A phenylalanine on a surface loop was the most distinctive residue of this site, with both helices of the starting binder gathered around its ring. The target was a protein-tyrosine phosphatase from Eubacteriaceae (possibly a single domain of it), and the design was a 63-residue minibinder. All structures here were computed, and every effect on binding was judged from a predicted interface rather than measured.

Target sequence: MEKKKIIFVCTGNTCRSPMAAAILKNLLNNSEYREQIEVASAGLVVFGRQSATPQAMQAMREMDLDISDHVSTQLTKKMIQEADLILTMTQGHKQQVLTLEPKAEGKIYSLLEFSLEEQSEKIFDISDPFGASIEVYKKTAQQIKTAIESAFPKIIKKFFG

Starting binder: NRKFENLLQGLIGQARDAKEERIPDKKIRAVVRMMAIMYSKDLGLSKRDAEEIVRRVKKELGL

Predicted structure:
């Protein structure tokens, strides 16, 4: 059975999306779905092979997660086509991905959009901590963690329902 | 402006790392410009601020 593929997307793939990928991988590793779901992250605009920012690495270490091996990856049309679920950090990111590959409609959501209760009418973006203090990174990491914990049962239902 | 300086230093750091990893200067310049524009919008900085950030990153790294 082929693994289901989830890709987290942010601007540079050095802050938000590597943190999101690590958090979800950790939940999966502690679940019965570990071998059924593959998690990656990518950026809309990437220099090349760069590590996560020091602040992102520190925020993850405070959650007992290690992203020191992360290497930034440019989101490609092929990656969009191969993904089963695309989770972006903002609505703006979602729209940029749809510009690259309109056929992604139906499998792309912002993280907060996907994680909210059906009754929610407001969709908020996960703020970009880039260039900010470690305290902002920690707050962002907690926001991502909370959203992913809410999204996890929805991901399982969507894939294996 | 703290937002301006934080963005500037973050981009300098990432661009410097890219140079050390032998990414071509042409690509570094293009990515710096795109990131400066995108991040400046998110932070409420002006287009003038974004252009100044690009100039400073290029000057700092000889781009």
């Amino acid at each position: 059975m082929e693994k289901k593929k989830i890709i987290f997307v942010c601007t540079g793939n050095t802050c938000r999306s590597p943190m999101a990928a690590a958090i979800l991988k950790n939940l999966l590793n502690n679940s019965e779905y570990r071998e059924q779901i593959e998690v990656a992250s990518a950026g809309l605009v990437v220099f090349g092979r760069q590590s996560a920012t020091p602040q992102a690495m520190q925020a993850m270490r405070e959650m007992d997660l290690d992203i020191s091996d992360h290497v930034s990856t440019q989101l490609t049309k092929k990656m969009i086509q191969e993904a089963d679920l695309i989770l972006t950090m903002t609505q703006g990111h979602k729209q940029q991905v749809l510009t690259l590959e309109p056929k992604a409609e139906g499998k792309i959501y912002s993280l907060l959009e996907f994680s909210l209760e059906e009754q929610s009418e407001k969709i908020f973006d996960i703020s970009d901590p880039f260039g900010a203090s470690i305290e902002v990174y920690k707050k962002t990491a907690q926001q991502i963690k909370t959203a992913i914990e809410s999204a996890f049962p929805k991901i399982i239902k969507k894939f294996f329902g | 402006n703290r937002k301006f300086e934080n963005l500037l230093q973050g981009l300098i750091g990432q661009a410097r790392d890219a140079k050390e990893e032998r990414i071509p200067d042409k690509k570094i310049r293009a990515v710096v410009r795109m990131m400066a524009i995108m991040y400046s919008k998110d932070l409420g900085l002006s287009k003038r601020d974004a252009e100044e950030i690009v100039r400073r990153v290029k000057k700092e790294l000889g781009l």

That ring was target Phe47. Binder helix 2 also ran along target Val45 and Thr11, while helix 1 covered target Phe130. Each step made one replacement in the parent sequence, meaning the best binder found up to that point.

The first step was I28A, at a helix 2 isoleucine that rested against target Phe47. The variant was predicted to match the parent sequence, which stayed unchanged. It could not be placed on the target reliably, so the tie is weak evidence that the other residues around the ring can cover for a smaller side chain.

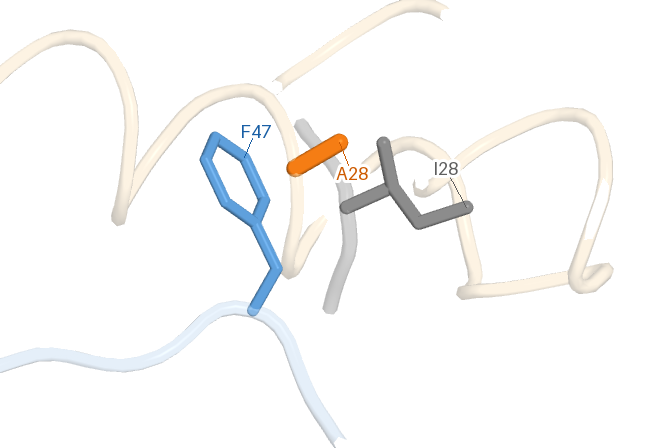
Binder replacement I28A beside target Phe47, with the old side chain in gray, the new one in orange and target residues in blue. Dashes in these pictures mark polar contacts in a single prediction; the text follows the consensus of the predictions, so the two can differ.

A15Y replaced a helix 1 alanine whose methyl group touched target Phe47. In the parent sequence, it shifted predicted binding unfavorably and was dropped. No dependable bound structure emerged. Pairing aromatic rings can be attractive, but a spot where alanine already reaches the target probably has little room for tyrosine.

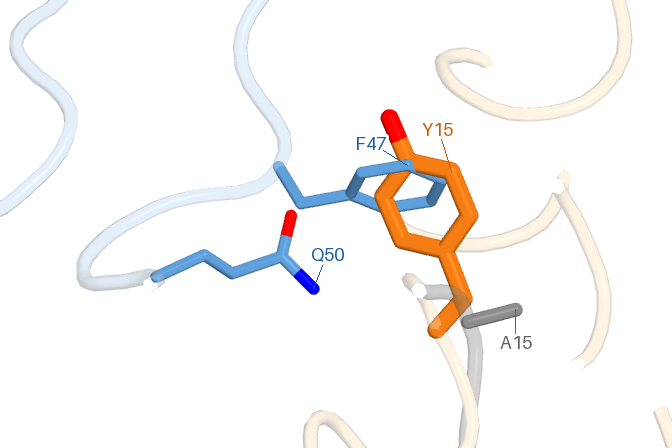
A15Y laid onto the parent's pose, with target Phe47 and Gln50.

Binding was next evaluated for V31W, where the helix 2 valine lay against target Val45, Val46 and Phe47. The replacement hurt predicted binding and was not kept. Its placement was uncertain, but an indole may simply be too bulky for a position so close to the loop.

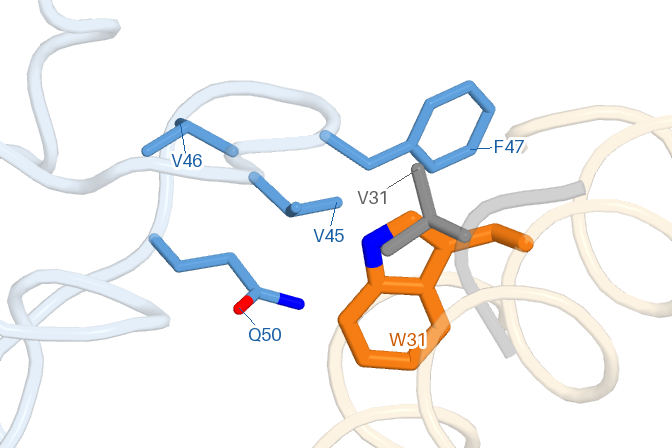
V31W with target Val45, Val46, Phe47 and Gln50.

K27I changed a helix 2 lysine that hydrogen-bonded to the backbone of target Phe47. The variant was predicted to underperform the parent sequence, so lysine stayed. The model settled on no clear arrangement. Isoleucine has no side-chain donor, which suggests that losing the bond to the loop was the cost.

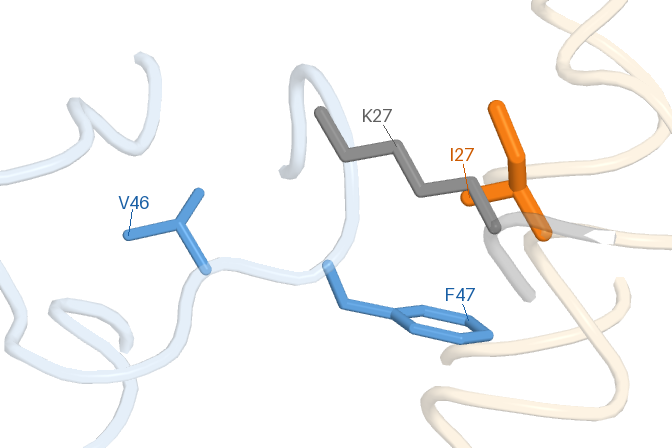
K27I with target Val46 and Phe47.

D42E lengthened a helix 2 aspartate that had no consistent contact with the target. Predicted binding shifted favorably, and this variant became the parent sequence. Binder Glu42 formed a salt bridge with target Arg16 and touched Thr90. The extra methylene apparently brought the carboxylate within reach of the arginine, which was worth more than any repulsion from nearby target Asp128.

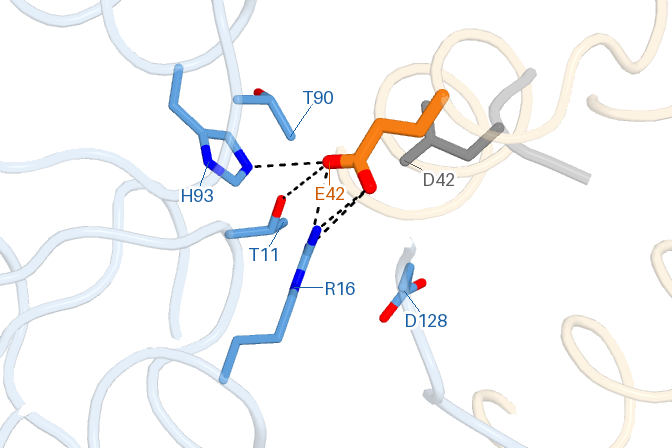
D42E with target Thr11, Arg16, Thr90, His93 and Asp128.

The next step evaluated M34S, at a helix 2 methionine in contact with target Val45. It neither helped nor hurt predicted binding, and methionine was retained. The serine still touched that valine, so the long hydrophobic side chain seemed to add little here.

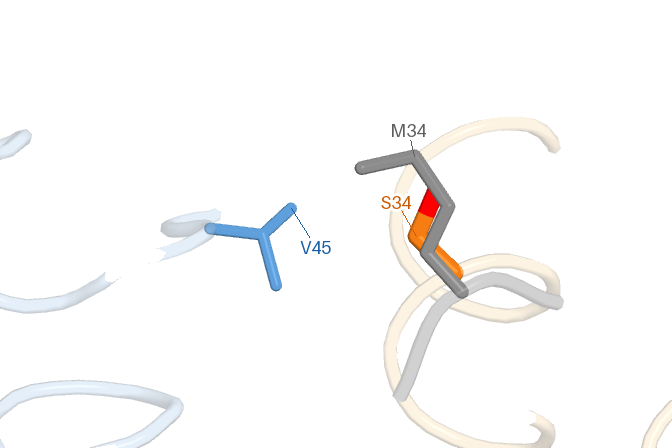
M34S beside target Val45.

L11H replaced a helix 1 leucine that leaned on target Phe130. The variant was predicted to fall far short of the parent sequence and was discarded. It yielded no trustworthy complex. A plausible explanation is that the flat, polar imidazole made a poor substitute for an aliphatic side chain against the ring.

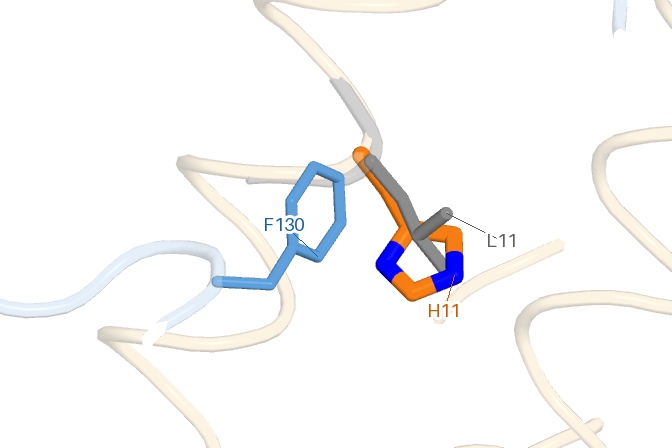
L11H beside target Phe130.

E21R reversed the charge of a helix 1 glutamate that had no lasting target contact. Added to the parent sequence, it moved predicted binding in a favorable direction and was carried forward alongside D42E. Binder Arg21 hydrogen-bonded to the backbone of target Arg49 and to Ser51, and lay against Gln50. Elsewhere, binder Asp17 gained a hydrogen bond to target Gln50 and binder Tyr39 gained one to target Asp128, while binder Gln14 lost its bond to target Thr14. Arginine's reach and donor groups probably suited this polar stretch of loop, though the other adjustments may have contributed.

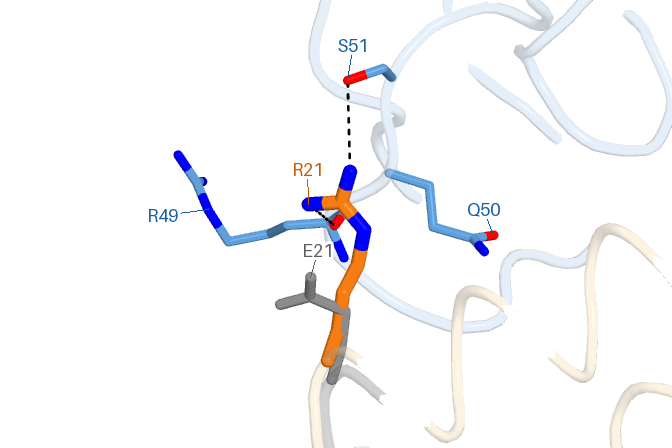
E21R with target Arg49, Gln50 and Ser51.

K27R returned to the binder lysine that bonded to the backbone of target Phe47. This replacement made no real difference to predicted binding and was not adopted. The arginine bonded to the backbone of target Val46 instead. Together with K27I, that suggested the position needs a long donor able to reach the loop backbone, with some freedom in the exact partner.

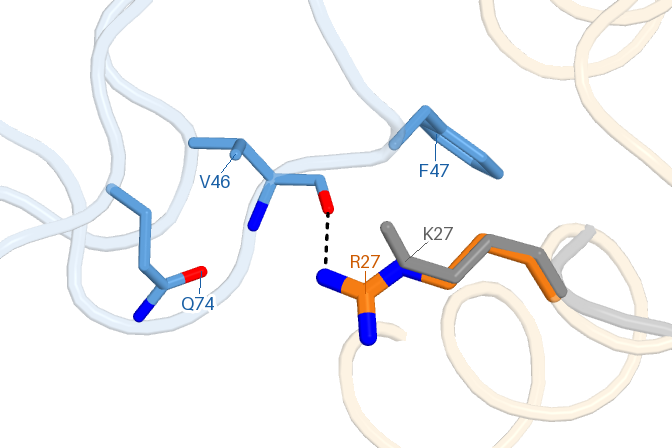
K27R with target Val46, Phe47 and Gln74.

E42A cut back the binder glutamate, which by then both paired with target Arg16 and hydrogen-bonded to the backbone of target Asp128. In the prediction, the variant underperformed the parent sequence by a wide margin, so glutamate stayed. No reliable binding geometry was found. Alanine can make neither side-chain interaction, which supports reading Glu42 as an anchor.

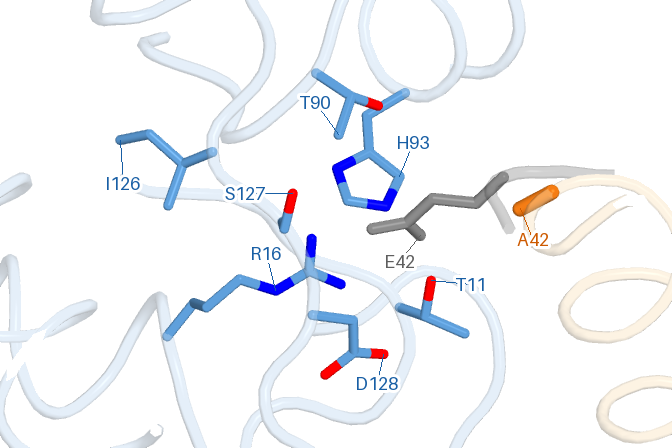
E42A with target Thr11, Arg16, Thr90, His93, Ile126, Ser127 and Asp128.

Y39F removed the hydroxyl from a helix 2 tyrosine that touched target Thr11, Asp128 and Phe130 and hydrogen-bonded to that aspartate. It shifted predicted binding sharply for the worse and was rejected. The phenylalanine kept the same neighbors but lost the hydrogen bond. Covering a carboxylate without offering it a polar partner was the likely penalty.

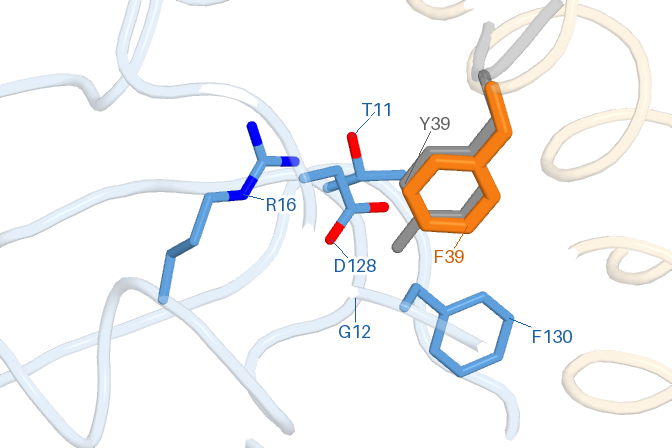
Y39F with target Thr11, Gly12, Arg16, Asp128 and Phe130.

Binding was then evaluated for E42W, again at the binder glutamate linking target Arg16 and the Asp128 backbone. It hurt predicted binding badly and was set aside, with no convincing placement on the target. Since a shorter acid, a small side chain and a large aromatic one had all fared worse than glutamate, the position appeared to need negative charge at the right distance.

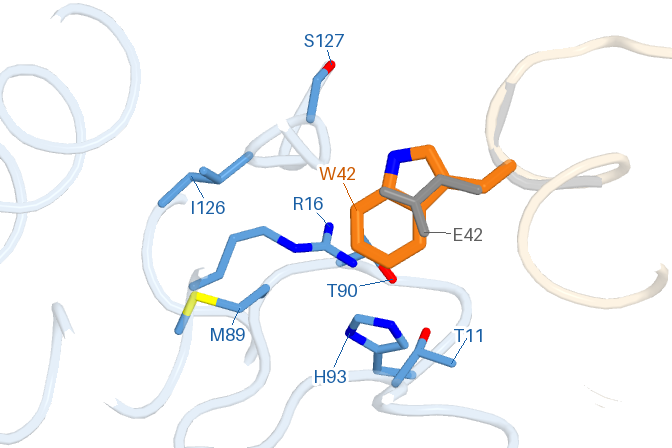
E42W laid onto the parent's pose, with target Thr11, Arg16, Met89, Thr90, His93, Ile126 and Ser127.

Y39R revisited the binder tyrosine that sat against target Thr11 and Phe130 and bonded to Asp128. The variant was predicted to outperform the parent sequence and took its place, with D42E and E21R retained. Binder Arg39 kept the Thr11 and Phe130 contacts and formed a salt bridge with Asp128, despite lying near the positive charge of target Arg16. Binder Gln14 regained its bond to target Thr14, binder Arg21 lost its bond to target Ser51, and binder Glu42 now touched Asp128 without bonding to its backbone. Read with Y39F, this suggested that satisfying the aspartate mattered more than having a ring.

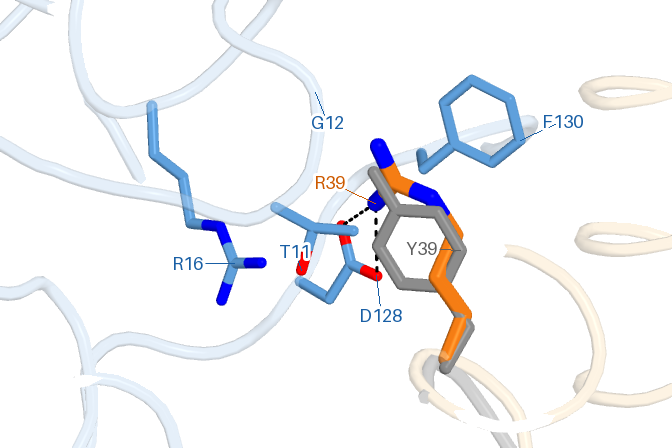
Y39R with target Thr11, Gly12, Arg16, Asp128 and Phe130.

M38P replaced a helix 2 methionine that by now spanned target Thr11, Leu44 and Val45. Placed in the parent sequence, it caused a large unfavorable shift in predicted binding and was dropped. The proline only grazed target Gln96, and binder Glu42 lost its contact with target Asp128. Lost hydrophobic contact and distortion of the helix could both have contributed, and this replacement could not separate them.

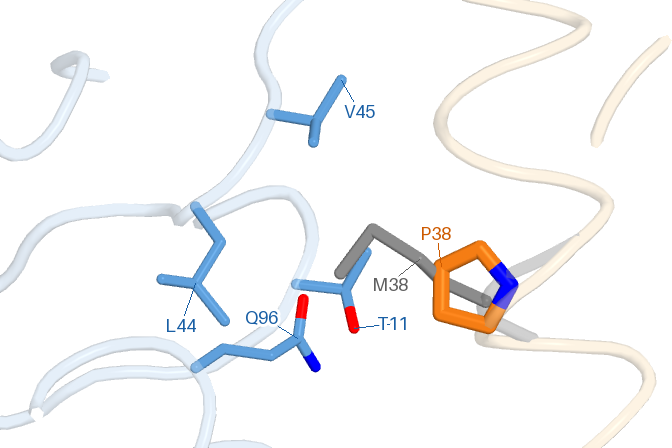
M38P with target Thr11, Leu44, Val45 and Gln96.

The following step evaluated N6Y, at a helix 1 asparagine lying against target Gly131 and Ala132. It hurt predicted binding, so asparagine stayed. The tyrosine touched the same residues, and the contacts did not explain the decline.

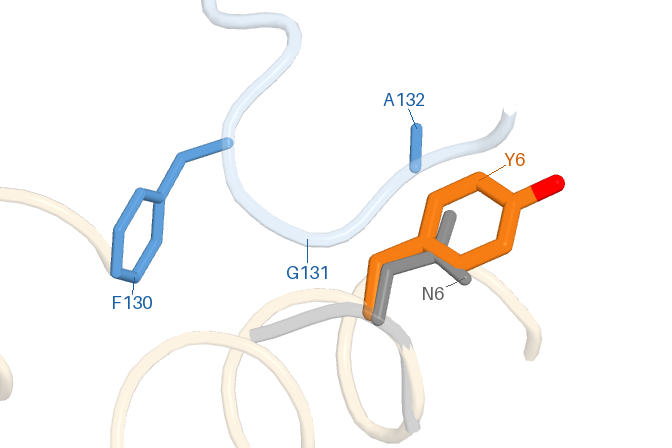
N6Y with target Phe130, Gly131 and Ala132.

A15R put a long, charged side chain in place of the binder alanine beside target Phe47. Its predicted binding was far below that of the parent sequence, and it was not kept. The arginine still touched the ring, but the neighbors rearranged. Binder Gln14 traded its bond to target Thr14 for closer engagement of target Gln50, while binder Asp17 and Arg21 lost their contacts with that glutamine. As with A15Y, crowding was the simplest explanation.

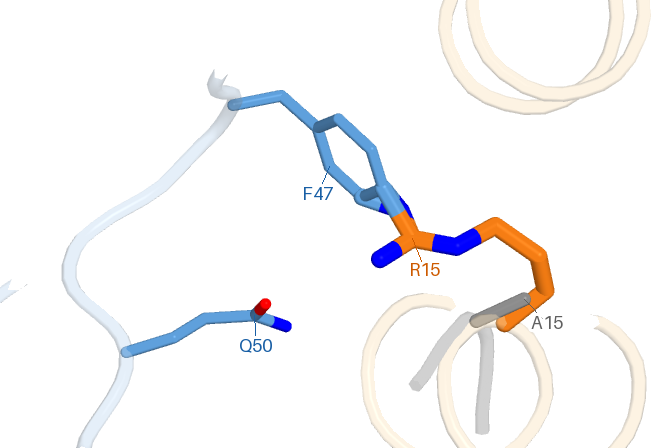
A15R with target Phe47 and Gln50.

Q14R changed a helix 1 glutamine that touched target Phe47 and Phe130, hydrogen-bonded to Thr14 and made a backbone hydrogen bond with Gln50. It left predicted binding about where it was, and the parent sequence stood. The arginine kept the ring contacts and the Gln50 bond, gave up Thr14, and reached target Thr53 and the Ser51 backbone. Binder Arg21 also regained its bond to target Ser51, and binder Ile23 met target Gly48. The gains and the loss seem to have balanced out.

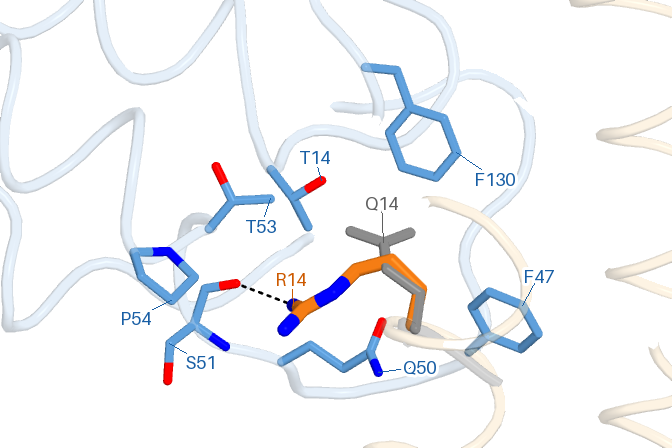
Q14R with target Thr14, Phe47, Gln50, Ser51, Thr53, Pro54 and Phe130.

Binding was also evaluated for G10P, at a helix 1 glycine that only brushed target Phe130 and Gly131. It hurt predicted binding and was discarded. The proline made fuller contact with both, but binder Asn6 came away from target Gly131 and Ala132, and binder Leu11 moved from target Phe130 to Phe47. Proline probably bent or displaced the helix, costing more than it gained locally.

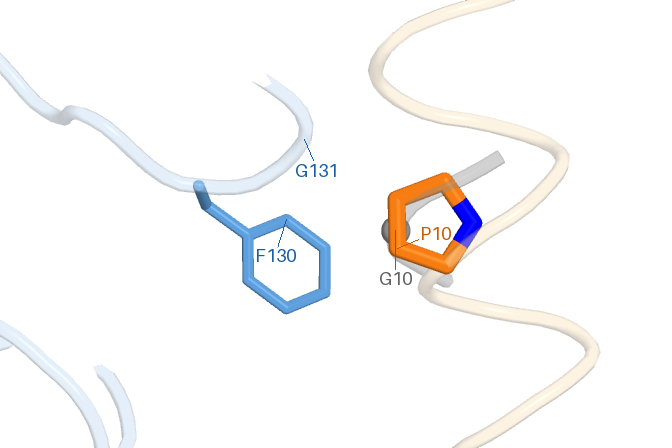
G10P with target Phe130 and Gly131.

The best design overall was E21R/Y39R/D42E. It was predicted to bind far better than the starting binder, and its interface was modelled with confidence.

Final binder: NRKFENLLQGLIGQARDAKERRIPDKKIRAVVRMMAIMRSKELGLSKRDAEEIVRRVKKELGL

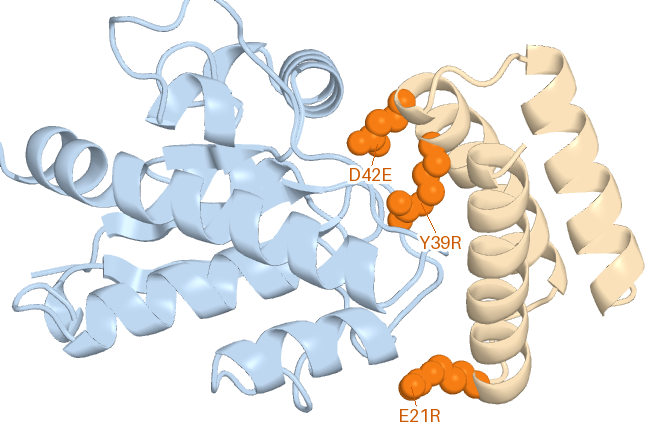
The whole final complex, with the target in pale blue, the binder in pale orange and the side chains that differ from the start as orange spheres.

For this target, the predictions favored close hydrophobic contact with Phe47 and Phe130, flanked by well-matched polar partners. On the binder, that meant a small Ala15 and compact Val31 at target Phe47, Leu11 at target Phe130, and Met38 across target Thr11, Leu44 and Val45. The favored charged residues were Glu42 for target Arg16, Arg39 for target Asp128, and Arg21 for the loop from target Arg49 to Ser51. Binder position 27 did best with lysine or arginine donating to the target backbone. Position 14 accepted glutamine or arginine, position 34 accepted serine, and position 28 may tolerate alanine.

The predictions disfavored bulky side chains at binder positions 6, 15 and 31, histidine at 11, isoleucine at 27, and proline at 10 or 38 within the helices. They also argued strongly against removing the acid at 42 or leaving position 39 without a donor for the target's aspartate.